# A helical minibinder against L-threonylcarbamoyladenylate synthase

The binder covers a patch formed by the target's N-terminal segment, the short strand and helix that follow, and neighboring residues from much later in the chain. This surface offers a tyrosine ring, backbone groups available for hydrogen bonding, and a cluster of nonpolar side chains. The target is L-threonylcarbamoyladenylate synthase from Bacillota, and the binder is an 86-residue minibinder.

Target sequence: MYTVSVEKDAIEQVAKLVSDSRVVAFPTETVFGLGVKFGSYQALEALYDLKHRDRGKAISMMISKAEDIEKYAYVSEIAKKIITAFMPGMITIILKKRPEIDDYFTASLNTIGIRIPDDPFVLSLLDMTGPMLVTSANLSGEDSLVDDKAVMKVFNGKIPLIVKGESVSKRASTIVDLSKGKVEILRIGDISKEQIAEVIK

Starting binder: SKELHARLQDLLQEQYKVVSKDPKVFDAFMEALEGVDEVEKEGIEDPEEFFQKAAGKWREAFKKHAPDQPELLAKLIEQIRKVVLN

The predicted pose of the binder on its target:
Amino acid sequence: MYTVSVEKDAIEQVAKLVSDSRVVAFPTETVFGLGVKFGSYQALEALYDLKHRDRGKAISMMISKAEDIEKYAYVSEIAKKIITAFMPGMITIILKKRPEIDDYFTASLNTIGIRIPDDPFVLSLLDMTGPMLVTSANLSGEDSLVDDKAVMKVFNGKIPLIVKGESVSKRASTIVDLSKGKVEILRIGDISKEQIAEVIK
Amino acid sequence: SKELHARLQDLLQEQYKVVSKDPKVFDAFMEALEGVDEVEKEGIEDPEEFFQKAAGKWREAFKKHAPDQPELLAKLIEQIRKVVLN
């Protein structure tokens, strides 16, 4: 397979590849992402295979608008506070999934991870493609990659397209599980435990 | 071979910078890359036979997506020919 690097001004071409069930790599405000169209069985399988990722480990969904979260998940009052305070931003929240959402796209879980990234390119891409499943651009068990040159060294010949750029934060997002009626922090990124505690008090 | 694949990769990355500004040409380019990858998997040892099949994939992709770009197609095919047959 041949891999090409593109500038961000090729966003229409990136969106077309995503819509055609292809895996693409792009910078985010946190780390470099590997993304596929939400709802494509073929693309999701390609992404799990590419990363050698355990099928039991869900991949979070990125969307462009906070009002769309209720299409996919139940939003508690605590979740509303966290969404208002931190989204768009460097946070992923885990919510109880609506039953209409095919369990295949959530690793057979009754929960879904959702993020709204604070990145103009990614938000514009999501507006074109609809929701995407996005995971860090790294092989399973290795460190997250943060620029297109590093991603090219690992993924050249394995995906059709890499968007040029460099991620800003270089730490993965904070993950908060809100699906069980309490606030459980699963991973700390740039949004701190103290910032979350302040919002929910 | 791995050496031929790497030389084609470098050529195609260089040509992407020129051709990517037109959405129809970009679509043809990406489809042609997939077509060449399929031809590589056939395991063709004769360089002339490989070139003719690869060129066929480029012509098909441009006929489908960018039929109004015959001069660009001819330029790309000649550059691929130089890489494959040299």

Every structure and binding outcome here comes from computation, not experiment.

At the start, binder helix 1 runs along target Y2 through V6. Helix 2 flanks the same tyrosine and also reaches target Q13, K16, R22 and P160. Each design makes one or two swaps in the baseline, meaning the best design so far, and is judged against it. Swaps always refer to the binder.

## Around the target's N-terminus

L12F appears beneficial to predicted binding and enters the baseline. Both leucine and phenylalanine at this helix 1 position rest against target Y2, while binder D27 slips away from target K16. An aromatic ring may fit the tyrosine better than leucine does, though it gains no new partner.

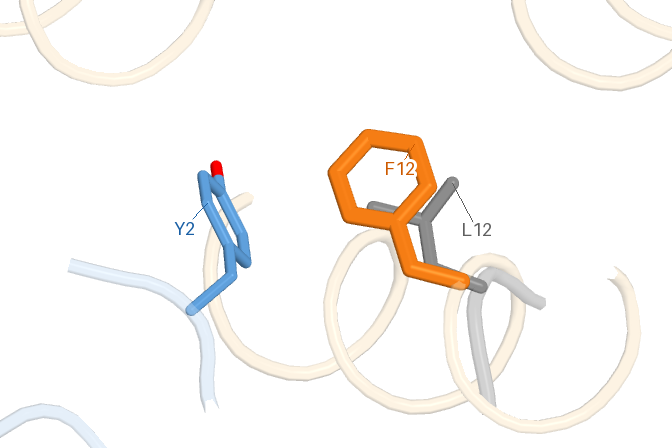
L12F beside target Y2, with the old side chain in gray, the new one in orange and the target in blue. These views use one predicted model apiece and draw its polar contacts as dashes; the description keeps to bonds found in a majority of the models.

F12Y with V36M, against the baseline, is predicted to bind more weakly and is set aside. Binder position 12 on helix 1 and position 36 on helix 2 both stay against target Y2, so the contacts do not explain the loss. The added hydroxyl or the longer methionine may fit poorly around that ring.

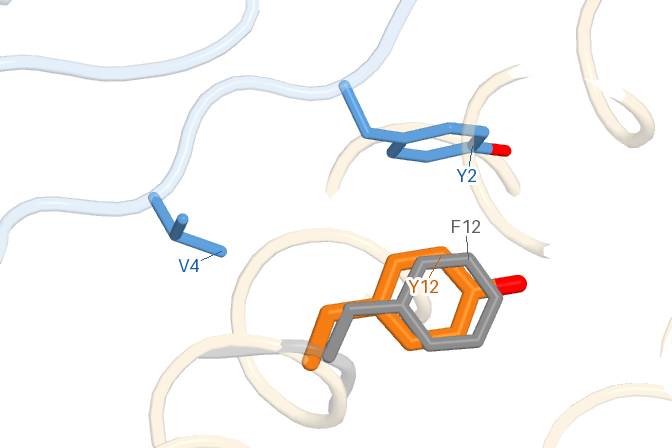
F12Y with target Y2 and V4.

H5Y with D37I leaves modelled affinity about as it is, and the baseline stands. On helix 1, tyrosine reproduces the histidine's hydrogen bond to the target M1 backbone and its contact with target Y2. On helix 2, isoleucine gives up the aspartate's bond to that backbone but lies against target M1 and Y2, possibly an even trade.

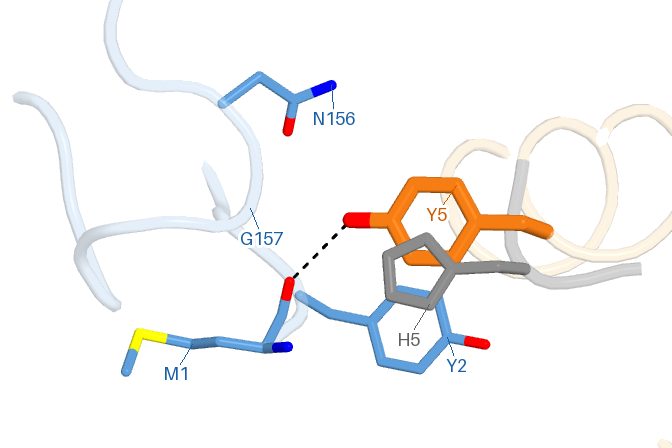
H5Y with target M1, Y2, N156 and G157.

D27T with D37A looks favorable for computed binding, and both swaps carry forward. On helix 2, binder T27 settles against target K16, which the aspartate only grazes. Binder A37 loses the hydrogen bond to the target M1 backbone but touches target M1 and Y2. Removing carboxylates may lower the cost of shedding water at the interface, though neither swap can be credited alone.

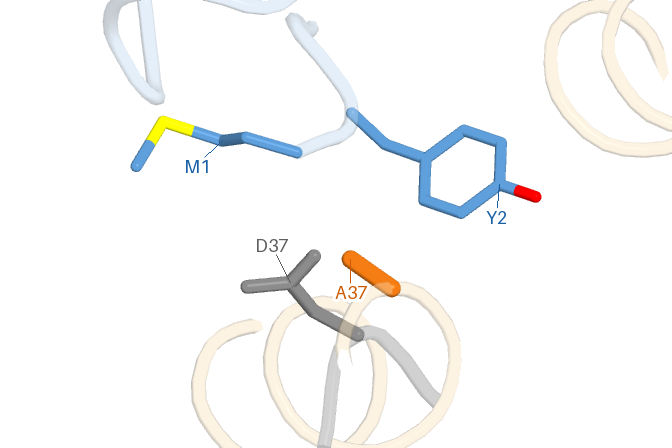
D37A with target M1 and Y2.

## The target's first strand and helix

Q13I with A37L is far weaker than the baseline in predicted binding and is dropped. In the baseline, binder Q13 on helix 1 lies along target V4 and S5 and hydrogen-bonds to the S5 backbone, while binder A37 sits by target M1 and Y2. The variant cannot be placed reliably, so its contacts are unknown. Isoleucine cannot supply that hydrogen bond, and leucine may crowd the terminus.

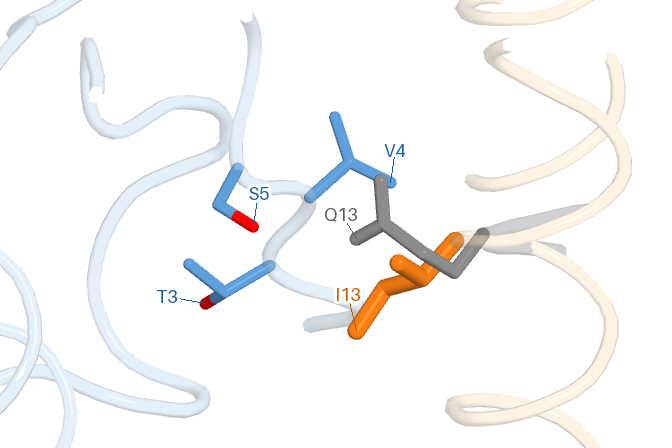
Q13I with target T3, V4 and S5.

E34Q leaves expected affinity essentially unchanged and is not adopted. The salt bridge from this helix 2 position to target R22 becomes a hydrogen bond. A neutral polar partner seems to serve the arginine about as well as a charged one.

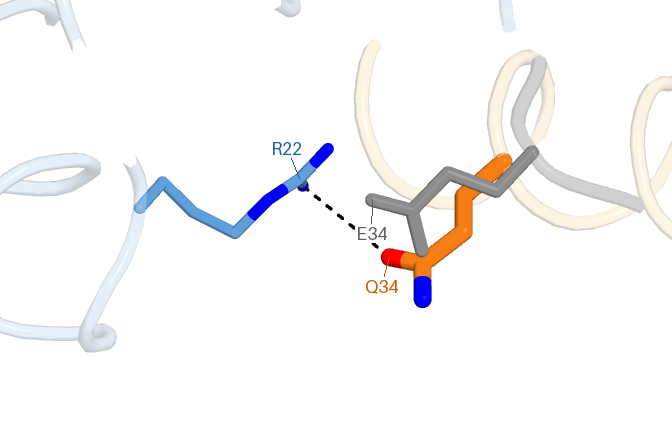
E34Q with target R22.

S20L appears inconsequential for modelled binding, so serine stays. This helix 1 residue hydrogen-bonds to target Q13 through its own backbone, and leucine preserves that bond. The larger side chain also meets target A10 and Q13, with no evident benefit.

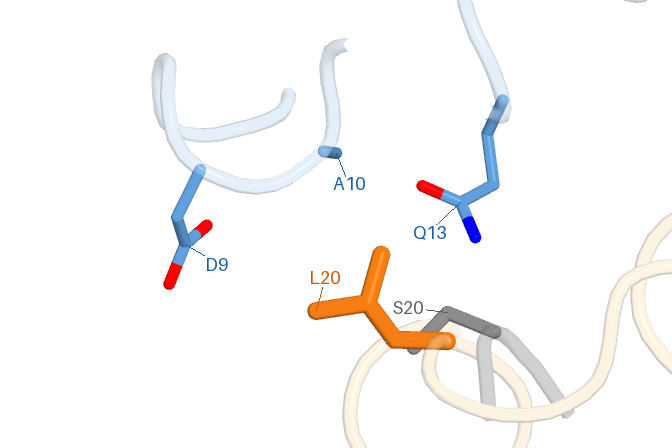
S20L with target D9, A10 and Q13.

Y16T, compared with the baseline, gives far stronger predicted binding and is kept. Tyrosine at this helix 1 position leans on target V6, whereas threonine meets target V4. Binder Q13 gains a further hydrogen bond to target S5, binder P23 reaches target Q13, and binder F26 takes up contact with target V6. The smaller side chain plausibly lets both helices seat more closely.

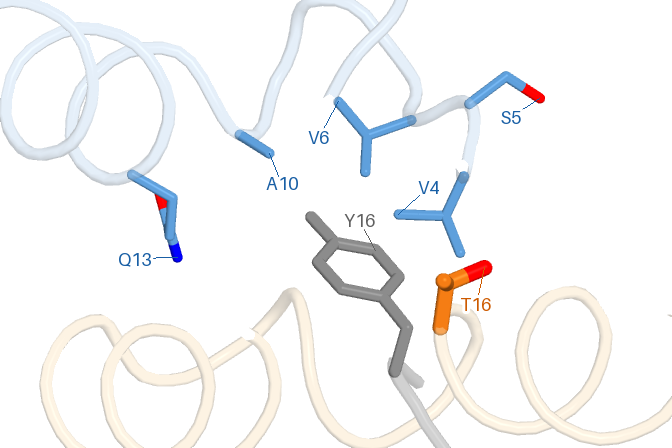
Y16T with target V4, S5, V6, A10 and Q13.

## Binder helices 2 and 3

F26Y with E40V greatly weakens computed affinity, and neither helix 2 swap is retained. Binder Y26 keeps target Q13 and L161 but loses V6. Binder V40 only brushes target Y2, without the glutamate's hydrogen bond. Binder P23 and F29 also lose their contacts with target Q13 and V4, respectively. The cause could be a hydroxyl in a largely nonpolar site, the missing bond, or both.

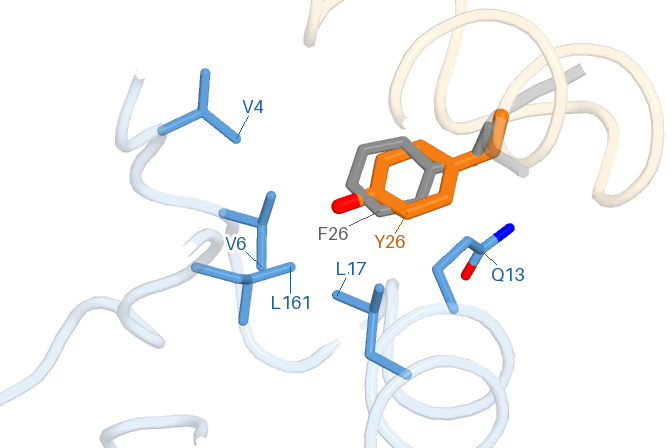
F26Y with target V4, V6, Q13, L17 and L161.

A54I seems to make no difference to predicted binding, and the baseline holds. Neither side chain at this helix 3 position makes lasting contact with the target, which fits the neutral result.

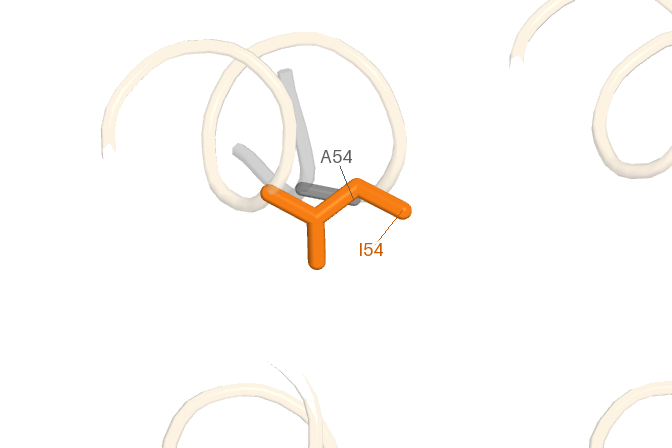
A54I, with no target residue near enough to be drawn.

## Along target Y2 to S5

Q9Y with Q13S is weaker than the baseline in modelled binding and is discarded. On helix 1, binder Y9 keeps the contact with target Y2 and the bond to the T3 backbone, and adds a hydrogen bond to target N156. Binder S13, however, loses the glutamine's hold on target V4 and S5. Binder F26 replaces F29 against target V4, and binder M30 leaves target L17. Serine may be too short to reach the strand, though the tyrosine could share the blame.

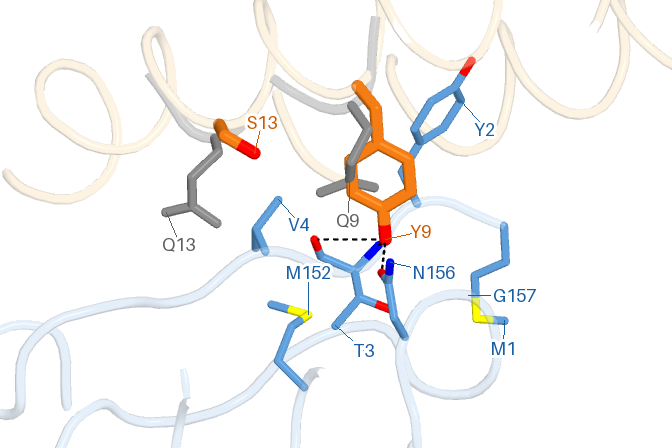
Q9Y and Q13S with target residues including Y2, T3, V4 and N156.

H5W with L33M lowers expected affinity and is not carried forward. Tryptophan stays against target Y2 but lacks the hydrogen bond that binder H5 makes to it in this baseline. On helix 2, binder M33 keeps target Y2 and adds V4, while binder E40 no longer lies snugly against Y2. The arrangement around the tyrosine may matter more than added nonpolar surface.

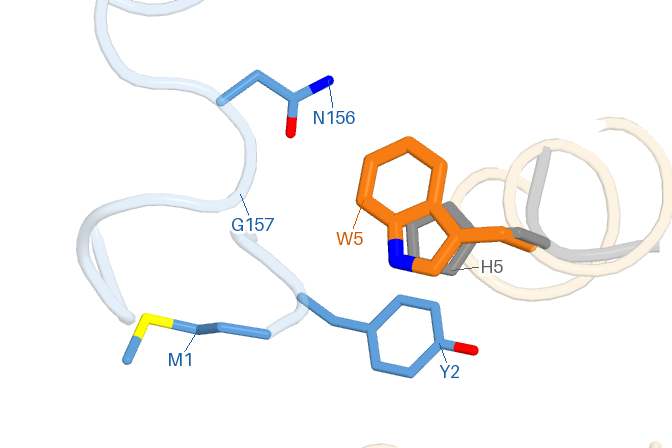
H5W with target M1, Y2, N156 and G157.

Q9A with T16H appears highly detrimental to predicted binding, so the baseline remains. Alanine gives up both the contact with target Y2 and the bond to the target T3 backbone. Histidine skims target S5, V6 and E7 instead of resting on V4, and the contacts that binder Q13, P23 and F26 gain with Y16T disappear. This fits the idea that a ring at position 16 obstructs seating, although the two swaps are not separated.

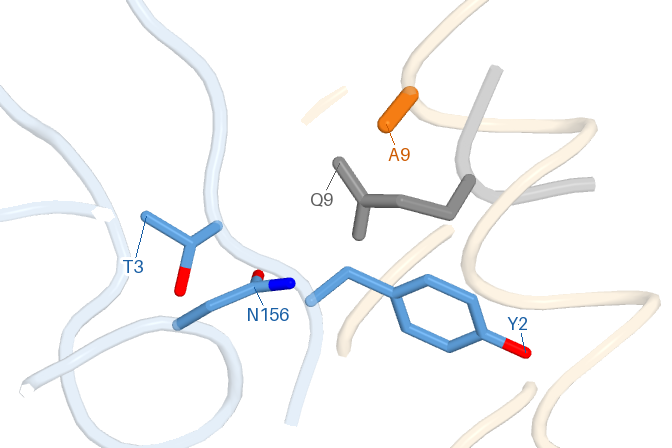
Q9A with target Y2, T3 and N156.

H5D, set against the baseline, is computed to bind more weakly, and histidine stays. Aspartate hardly reaches target Y2 and makes no hydrogen bond to it. Farther away, binder P23 parts from target Q13 and binder F29 from target V4. A short, charged side chain seems a poor substitute for a ring that can both touch the tyrosine and bond to it.

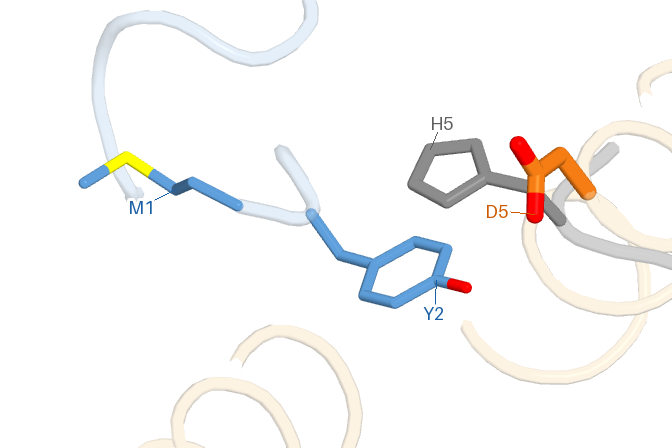
H5D with target M1 and Y2.

## The nonpolar face of helix 2

F29I with A37V sharply reduces modelled affinity and is set aside. Binder I29 loses the phenylalanine's contact with target V4, while binder V37 touches target M1 as well as Y2. Binder Q13 shifts its hydrogen bonding from target S5 to the T3 backbone, and binder P23 leaves target Q13. Binder K21 forms a salt bridge with target D9, but binder K17 approaches the like charge of target K164. These changes suggest that the whole binder shifts, which either swap could cause.

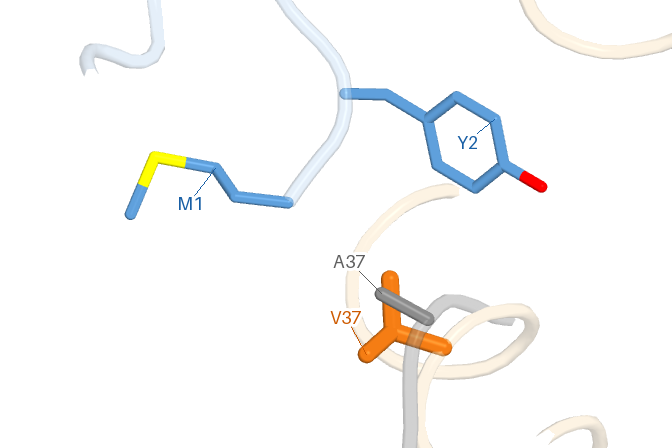
A37V with target M1 and Y2.

F26I looks severely damaging to predicted binding and is not kept. Phenylalanine spans target V6, Q13 and L161, whereas isoleucine reaches only Q13. Hydrogen bonds from binder H5, Q13 and S20 are lost, and new contacts from binder T27 and M30 to target Q13 do not compensate. The ring's reach into the nonpolar cluster probably helps position the rest of the interface.

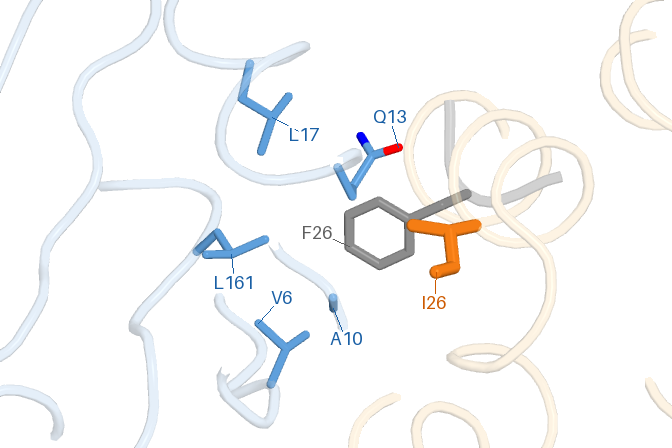
F26I with target V6, A10, Q13, L17 and L161.

## The whole interface

The best design of the series carries L12F, Y16T, D27T and D37A. It is predicted to bind far better than the start, and its interface is modelled with confidence.

Final binder: SKELHARLQDLFQEQTKVVSKDPKVFTAFMEALEGVAEVEKEGIEDPEEFFQKAAGKWREAFKKHAPDQPELLAKLIEQIRKVVLN

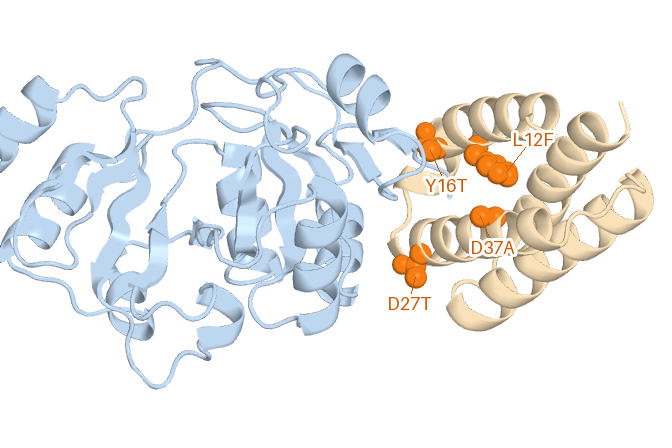
The final complex, with the target in pale blue, the binder in pale orange and the side chains that differ from the start as orange spheres.

Around target Y2, the predictions favor an enclosure formed by binder L8, F12, L33, V36 and A37, with hydrogen bonds from H5 and E40. Phenylalanine is preferred to leucine at position 12, and histidine to aspartate at position 5. Alanine at 37 and threonine at 27 are supported as a pair.

Along the strand, they favor long polar side chains at binder Q9 and Q13, bonding to target T3 and S5, and a small residue such as threonine at position 16. Over the nonpolar cluster of target V4, V6, L17, P160 and L161, they favor binder F26, supported by F29 and M30. Binder positions 20, 34 and 54 tolerate the swaps tried.

The clearest things to avoid in the binder are tyrosine at 16, isoleucine at 26 and aspartate at 5. Designs that replace binder Q13, F29 or E40, or shorten Q9, also fare poorly in the predictions, but that evidence comes only from paired swaps.